Client: The target is a DUF982 domain-containing protein, with this sequence: MADKRFATPLYVADGPRMIREIACLEDAIDFLETLREPVNGTVHDTALKACYRAASGLLAIEHGRRAFESFAMMSRLLEDVPPQPWKIPQEAGAGGGAAA

The starting antibody Fv is: VH: QVQLQQSDAELVKPGASVKISCKASGYDFTIISLHWAKQKPEQGLEWIGYISPYRGTAKYNEKFKGKATLTADKSSSTAYMQLNSLTSEDSAVYFCKRFFPDHWGQGTTLTVSS VL: DIQMTQSPASLSVSVGETVTITCRASENINNYLAWYQQKQGKSPQLLVYAASQLEDGVPSRFSGSGSGTQYSLKINSLQSEDFGSYYCQHSYSNPYTFGGGTRLEIK

The predicted pose of the binder on its target:
Amino acid sequence: MADKRFATPLYVADGPRMIREIACLEDAIDFLETLREPVNGTVHDTALKACYRAASGLLAIEHGRRAFESFAMMSRLLEDVPPQPWKIPQEAGAGGGAAA
Amino acid sequence: QVQLQQSDAELVKPGASVKISCKASGYDFTIISLHWAKQKPEQGLEWIGYISPYRGTAKYNEKFKGKATLTADKSSSTAYMQLNSLTSEDSAVYFCKRFFPDHWGQGTTLTVSS
Amino acid sequence: DIQMTQSPASLSVSVGETVTITCRASENINNYLAWYQQKQGKSPQLLVYAASQLEDGVPSRFSGSGSGTQYSLKINSLQSEDFGSYYCQHSYSNPYTFGGGTRLEIK
Repeated sequence: MADKRFATPLYVADGPRMIREIACLEDAIDFLETLREPVNGTVHDTALKACYRAASGLLAIEHGRRAFESFAMMSRLLEDVPPQPWKIPQEAGAGGGAAA
Repeated sequence: QVQLQQSDAELVKPGASVKISCKASGYDFTIISLHWAKQKPEQGLEWIGYISPYRGTAKYNEKFKGKATLTADKSSSTAYMQLNSLTSEDSAVYFCKRFFPDHWGQGTTLTVSS
Repeated sequence: DIQMTQSPASLSVSVGETVTITCRASENINNYLAWYQQKQGKSPQLLVYAASQLEDGVPSRFSGSGSGTQYSLKINSLQSEDFGSYYCQHSYSNPYTFGGGTRLEIK
């Protein structure tokens, strides 16, 4: 389940006041399947197909991420969330910290 | 290989309930929704609804609310459709299916006799 | 509910001919349109999704077109395996309504 995580999460508008984190294929698929306002069907289904294929092992997870990101951009849903101070990567022990 | 194996044909009396199963294999059942459709002889297809195993929630065609209940069991990779208060109008072939890649179960024939 | 009016209801044609099947939606469905083929006694199979996108493995003699409320499936140079029933379905809004079907028969 968690092995379908994106290297970095995406953030999308979820209604007029909310932002939703899309951190894995499951999140992306759930968003696409529960979309409240339909967008162009070609844009939507292209992203959904890519995410489903990635979830089925037919495409790389990051290919699914890029497809979802394109959908979100074209649908004006992608949010540009500023970097948060000094987050540790999901897999601890990487030793990556920026000098602050 | 994706497979959707549906339960065997059912012959039931009016007023009874039936639970049709759809066992998935060859993909991650927990993250891809399954849809259900009804097909009567000499009539077209009707969309019933879908179940999201990830959320454990279903969406229904309003026509089938109260008639159909969609559920999923993640541990057995099996989706279920229960049909209640059966009448002859419920006699049909019922399919489960997924989108992308396209795959349909083989169909389950339900016959409601008098 | 969005109604899908499919025509013709049936069509008798010969191998090698070109066929066009149409679906009219009662409202704009914004390319959320799929085409399925169903052979007698079998489950349906997807041919086209998103109005014009060919599903993997489907022969290139099949093509989808249209937008808004008017959509078409075209089959060039019919083969013997193409006979059967064809359905459109929209996925724009709940319920995801199918067209009434087109039976394609050999002449």

Consultant: Every structure and binding outcome here is predicted by computation, and none is measured in an assay.

Client: Numbering each chain sequentially, VL Asp56 in CDR-L2 forms salt bridges with the target's Lys49 and Arg53. How does VL D56V affect the predicted bound state?

Consultant: It is greatly destabilised, so the starting design remains the current lead. No reliable pose emerges. Valine cannot pair with positive side chains, which suggests this basic patch needs an acidic partner.

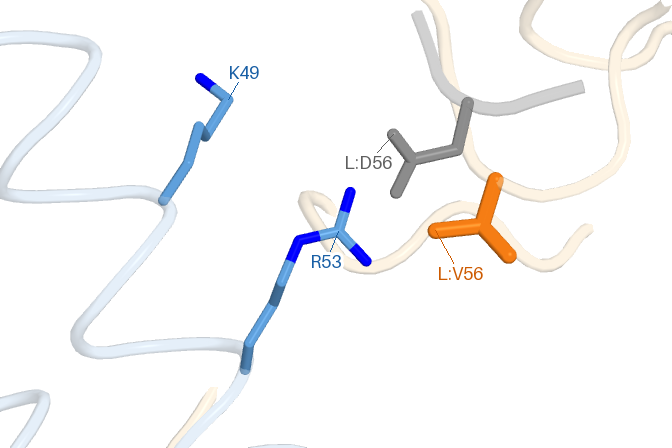
VL D56V, with the old side chain gray, the new one orange and the target's Lys49 and Arg53 blue. These views use one predicted model apiece and draw its polar contacts as dashes; the text follows the consensus of the predictions, so the two can differ.

Client: VH Thr30 in CDR-H1 rests against the target's Met1. After VH T30L, is binding expected to be more or less avid?

Consultant: Far less avid, it seems, and the edit is dropped. The binder has no convincing placement. Leucine may be too bulky here, but one contact with the target's terminus hardly explains so large a loss.

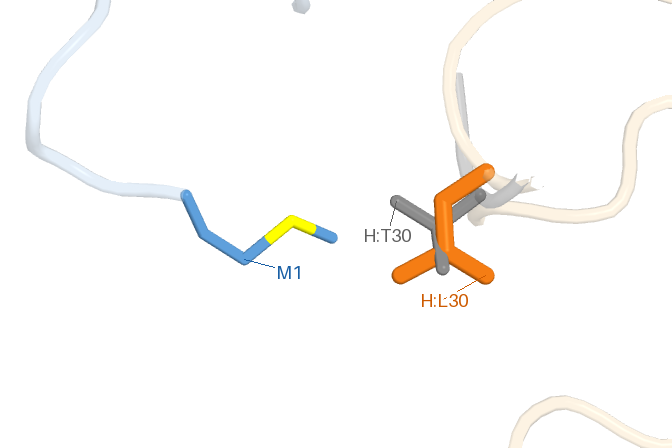
VH T30L laid onto the earlier design's pose, near the target's Met1.

Client: VL Asn30 in CDR-L1 hydrogen bonds to the target's Asn40 and the backbones of Val39 and Gly41. Is predicted binding weaker or stronger with VL N30V?

Consultant: Weaker, so asparagine stays. Only the backbone-to-backbone bond with Gly41 survives. Valine has no amide to offer, and this target loop probably needs a polar partner.

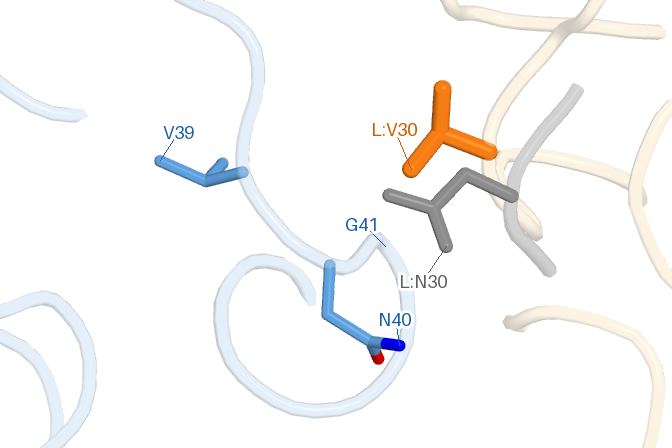
VL N30V beside the target's Val39, Asn40 and Gly41.

Client: VH Phe99 in CDR-H3 just grazes the target's Tyr52. Is the target predicted to be held less tightly after VH F99W?

Consultant: Yes, less tightly, and the current lead stands. Tryptophan does pack against Tyr52, but VL Asp56 loses its bridge to the target's Lys49. The larger ring may nudge neighbouring loops, costing more than its contact earns.

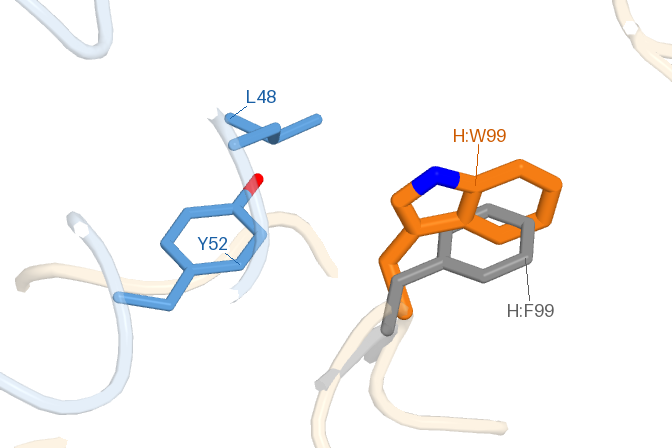
VH F99W near the target's Leu48 and Tyr52.

Client: VH Pro101, also in CDR-H3, has no consistent contact with the target. What does VH P101L do to the modelled complex?

Consultant: It stabilises it, and this variant becomes the current lead. Leucine packs against the target's Lys49 and Tyr52, taking over from VH Phe100, while VL Asn31 and Tyr32 gain contacts with the target's Gly41 and Asp45, respectively. Leucine likely suits the aromatic ring and lysine's hydrocarbon stem. The gain comes despite VL Asp56 losing its Lys49 bridge, so that pairing appears dispensable.

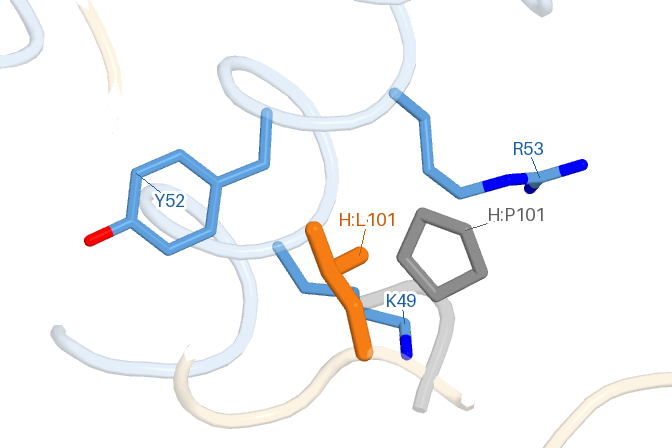
VH P101L with the target's Lys49, Tyr52 and Arg53.

Client: VH Tyr54 in CDR-H2 lies against the target's Glu26 and Asp30. Does VH Y54R make predicted binding more or less avid?

Consultant: More avid, so it joins VH P101L in the current lead. Arginine keeps the Glu26 packing and forms a salt bridge with Asp30. Next door, VH Arg55 gains a bridge to the target's Glu33 and no longer sits near its like-charged Arg20. Positive charge seems a better match for this acidic helix than a neutral ring.

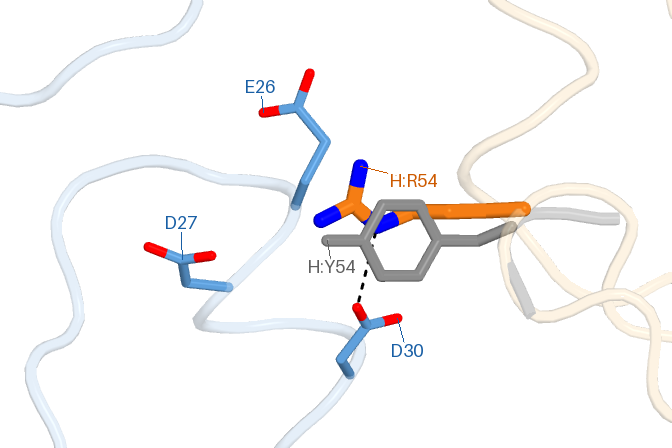
VH Y54R with the target's Glu26, Asp27 and Asp30.

Client: VH Ile31 in CDR-H1 nestles among the target's Lys4, Glu26, Ile29 and Ala55. Would you expect weaker or stronger binding with VH I31L?

Consultant: Weaker in the prediction, so it is not kept. Leucine retains the other contacts but misses Ile29. With these surrounding residues, isoleucine's branching probably fits the hollow better.

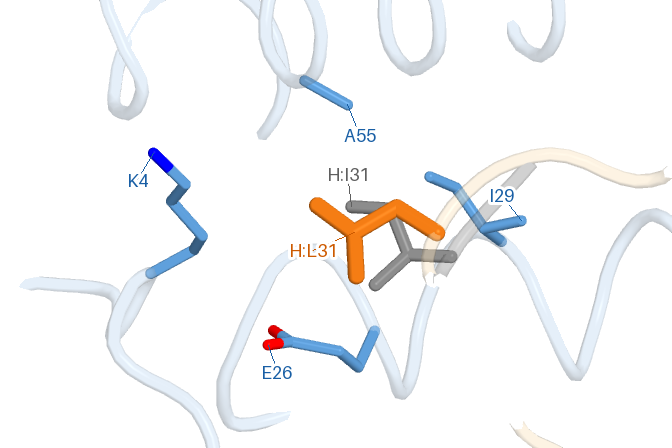
VH I31L among the target's Lys4, Glu26, Ile29 and Ala55.

Client: Consider VH D28W + I31D + R54H + L101Y. Asp28 bridges to the target's Lys4 and lies near its Glu26, Ile31 fills that hollow, Arg54 pairs with the target's Asp30, and Leu101 covers its Lys49 and Tyr52. Is the expected grip looser?

Consultant: Yes, far looser, with no credible pose, and the current lead is unchanged. The edits remove salt-bridging groups and put a negative charge near the target's Glu26. Either could hurt, but no single edit can be blamed.

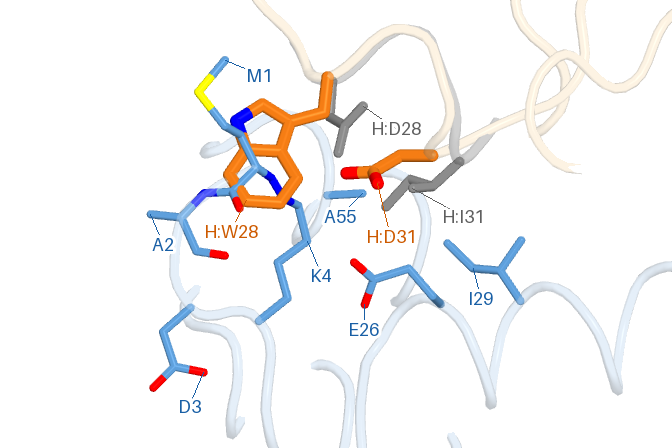
VH I31D + D28W laid onto the earlier design's pose, near the target's Lys4, Glu26, Ile29 and Ala55.

Client: VL Tyr92 in CDR-L3 leans on the target's Pro38. How would you characterise the computed effect of VL Y92F?

Consultant: The bound state is essentially unaltered, and tyrosine stays. Phenylalanine meets Pro38 too, implying that the ring makes this contact and the hydroxyl adds little.

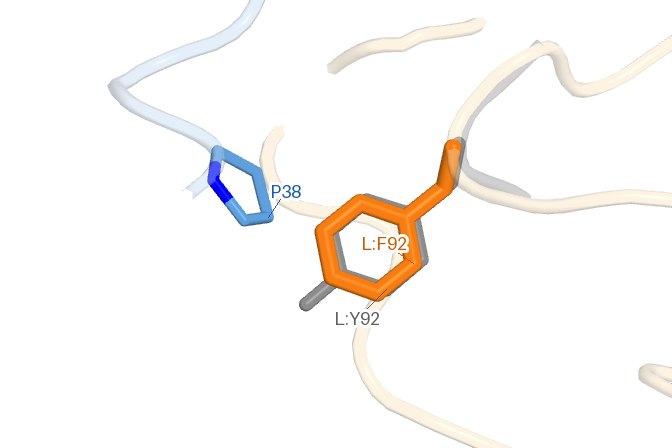
VL Y92F beside the target's Pro38.

Client: VH Gly26 in CDR-H1 only brushes the target's Ser56. Is modelled binding more or less avid after VH G26Q?

Consultant: Apparently neither, so the edit is not adopted. Glutamine makes equally faint contact, probably because this position lies at the rim of the interface.

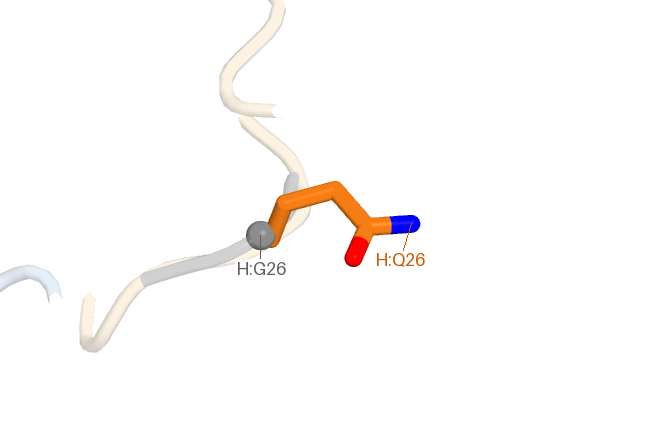
VH G26Q, with no target residue close enough to be drawn.

Client: VH Ser33 in CDR-H1 hydrogen bonds to the target's Glu33 through both backbone and side chain. Weaker or stronger in the prediction: VH S33K?

Consultant: Weaker, and serine is retained. Lysine lies against Glu33 without those bonds or a salt bridge. VH Ile32 also loses contact with the target's Ala55, and VH Arg55 loses packing on its Asp30 and Thr34. A long side chain seems to crowd this spot, even with a complementary charge.

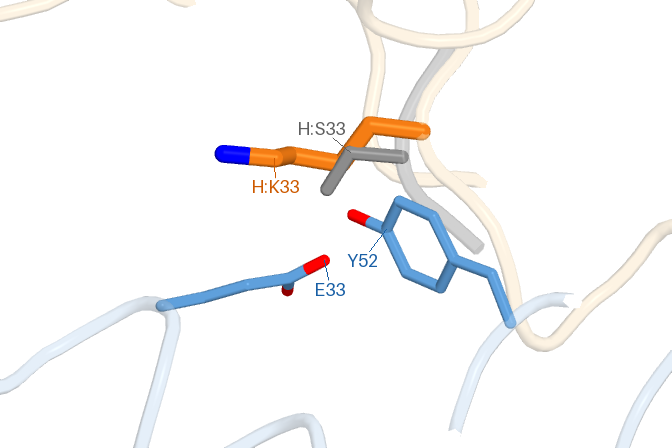
VH S33K with the target's Glu33 and Tyr52.

Client: Back at VH Phe99, with its glancing contact on the target's Tyr52, is binding predicted to loosen with VH F99M?

Consultant: No, it is about equally tight, and the current lead stands. Methionine also just skims Tyr52. An aromatic ring seems unnecessary here, and tryptophan's problem may be its bulk.

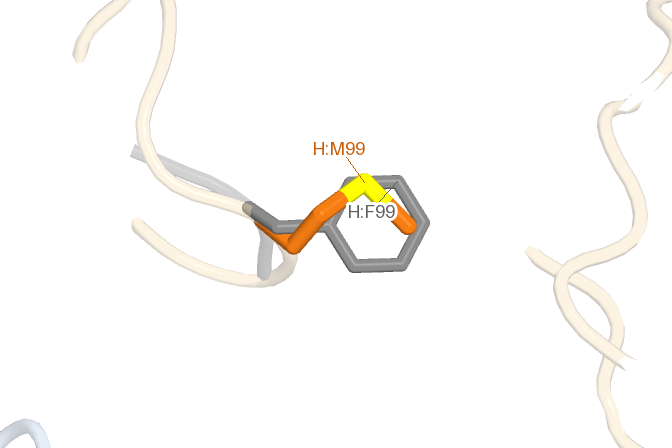
VH F99M, with no target residue near enough to be shown.

Client: VH Arg55 in CDR-H2 bridges to the target's Asp30 and Glu33 and touches its Thr34. What is the predicted impact of VH R55L?

Consultant: The complex is destabilised, so arginine stays. Leucine scarcely reaches Asp30, both bridges vanish, and VH Ser33 loses its backbone bond to Glu33. Arginine's charge and reach probably help secure this whole stretch.

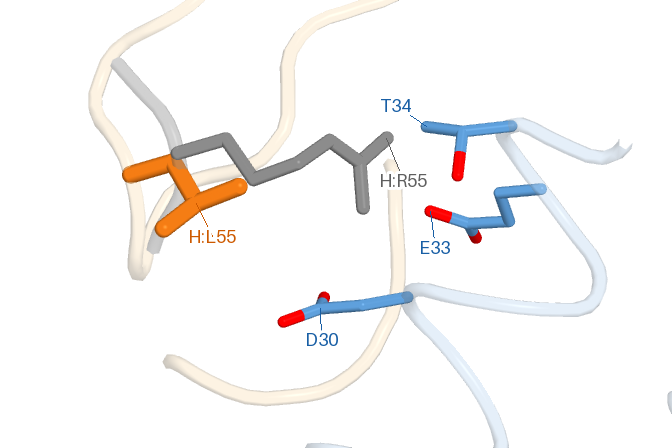
VH R55L with the target's Asp30, Glu33 and Thr34.

Client: VH Ile31 still contacts the target's Lys4, Glu26, Ile29 and Ala55. Is binding expected to be more or less avid with VH I31F?

Consultant: Much less avid, and the edit is discarded. Phenylalanine misses Ile29, as leucine does, and neighbouring VH Ile32 loses the target's Ala55. The rigid ring is probably too large to settle into the hollow.

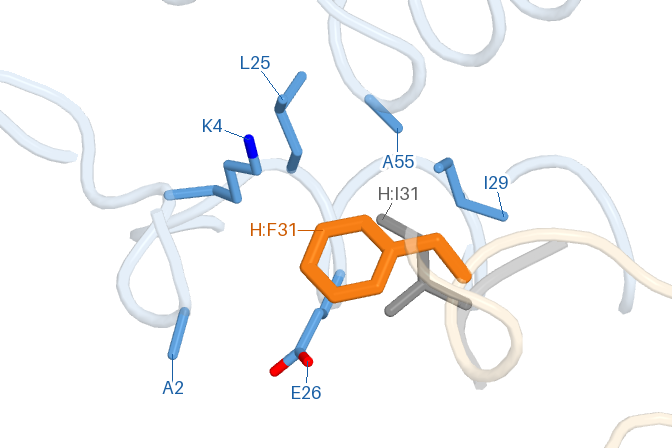
VH I31F among the target's Lys4, Leu25, Glu26, Ile29 and Ala55.

Client: Take VH I31L + F99G with VL A50G + Y96F. VH Ile31 occupies that hollow and Phe99 grazes the target's Tyr52. VL Ala50 makes a backbone hydrogen bond to the target's Thr42, while VL Tyr96 has no lasting contact. Is predicted binding weaker or stronger?

Consultant: Stronger, and all these edits enter the current lead. VH Leu31 touches only Glu26 and Ala55, and Gly99 skims the target's Glu33 and Tyr52. VL Gly50 keeps the Thr42 bond, and Phe96 stays clear of the target.

Around them, VH Phe100 gains packing on Glu33 and a backbone bond with Tyr52, and VH Leu101 reaches the target's Asp45. However, VH Arg55 loses its Glu33 bridge and Asp30 packing, and VH Tyr27 leaves the target's Ser56. Glycine may let CDR-H3 settle closer, but no edit can be credited individually. Since VH I31L alone weakens predicted binding, its cost is either outweighed or altered by its partners.

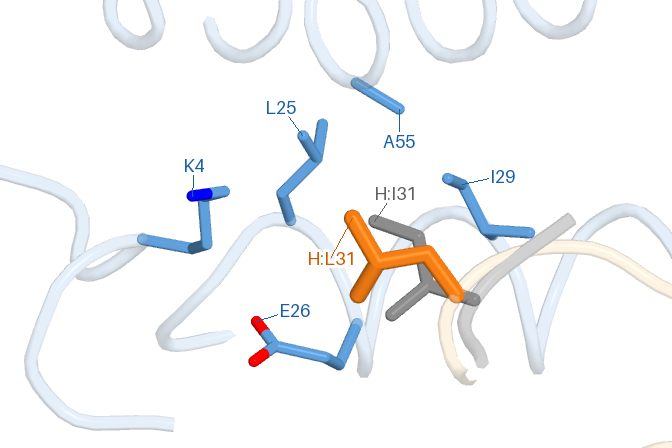
VH I31L among the target's Lys4, Leu25, Glu26, Ile29 and Ala55.

Client: Consider VH Y50D + L101V with VL N31D + Y49F. VH Tyr50 brushes the target's Glu33, and Leu101 contacts its Asp45, Leu48 and Lys49. VL Asn31 touches the target's Gly41 and hydrogen bonds to its Thr42, while framework VL Tyr49 covers its Asp45 and Lys49. Is the target expected to be held less tightly?

Consultant: No, about as tightly, so the current lead stays. VH Asp50 has no steady contact, and Val101 keeps only Lys49. VL Asp31 trades the Thr42 bond for one with the target's Asn40, and Phe49 packs as tyrosine does. Elsewhere, VH Ile32 reaches the target's Ile29, and VH Arg98 and Asp102 engage its Tyr52. Gains and losses may simply cancel.

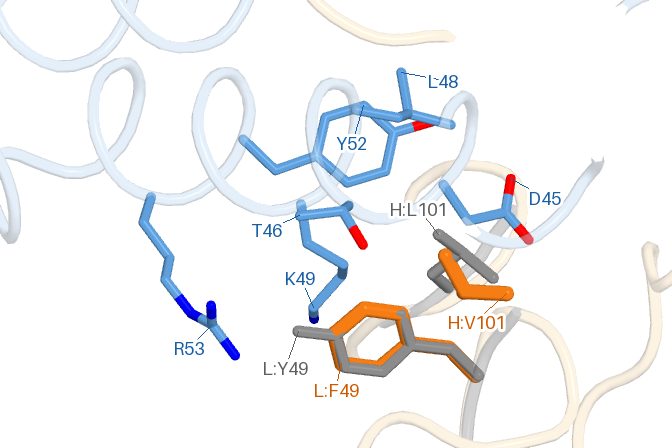
VH L101V and VL Y49F with the target's Asp45, Leu48, Lys49 and Tyr52.

Client: Which design is best overall?

Consultant: The one carrying VH I31L + Y54R + F99G + P101L and VL A50G + Y96F. It has a confidently modelled interface and is predicted to bind far better than the starting design: VH: QVQLQQSDAELVKPGASVKISCKASGYDFTLISLHWAKQKPEQGLEWIGYISPRRGTAKYNEKFKGKATLTADKSSSTAYMQLNSLTSEDSAVYFCKRGFLDHWGQGTTLTVSS VL: DIQMTQSPASLSVSVGETVTITCRASENINNYLAWYQQKQGKSPQLLVYGASQLEDGVPSRFSGSGSGTQYSLKINSLQSEDFGSYYCQHSYSNPFTFGGGTRLEIK

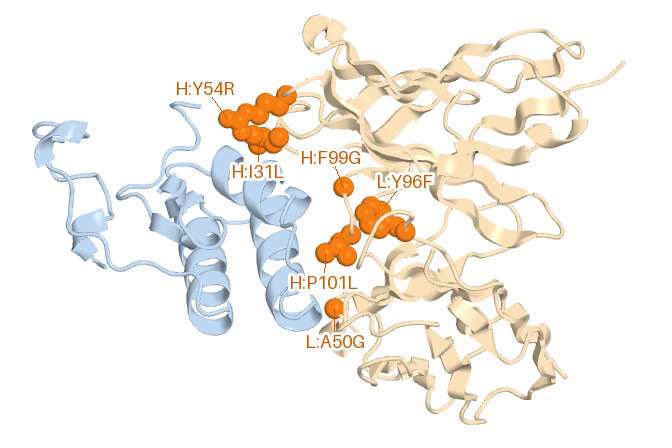
The whole final complex, with the target pale blue, the binder pale orange and side chains that differ from the start as orange spheres.

Client: What does this target want from a binder?

Consultant: The predictions favor matching each patch's chemistry. The acidic helix bearing the target's Glu26, Asp30 and Glu33 suits arginines at VH 54 and 55 and a small hydrogen-bonding serine at VH 33. The target's Lys49 and Arg53 pair with acids at VL 55, VL 56 and VH 102. The surface around the target's Leu48, Lys49 and Tyr52 takes hydrophobic packing and backbone bonds from VH Phe100 and Leu101. Its stretch from Pro38 to Thr42 suits polar groups in CDR-L1, especially VL Asn30, and an aromatic ring at VL 92.

They also favor a medium-sized aliphatic residue at VH 31 and nothing larger than phenylalanine at VH 99. Avoid leucine at VH 30, phenylalanine at VH 31 and lysine at VH 33, and avoid replacing the charged or polar groups at VH 55, VL 30 and VL 56 with hydrocarbon.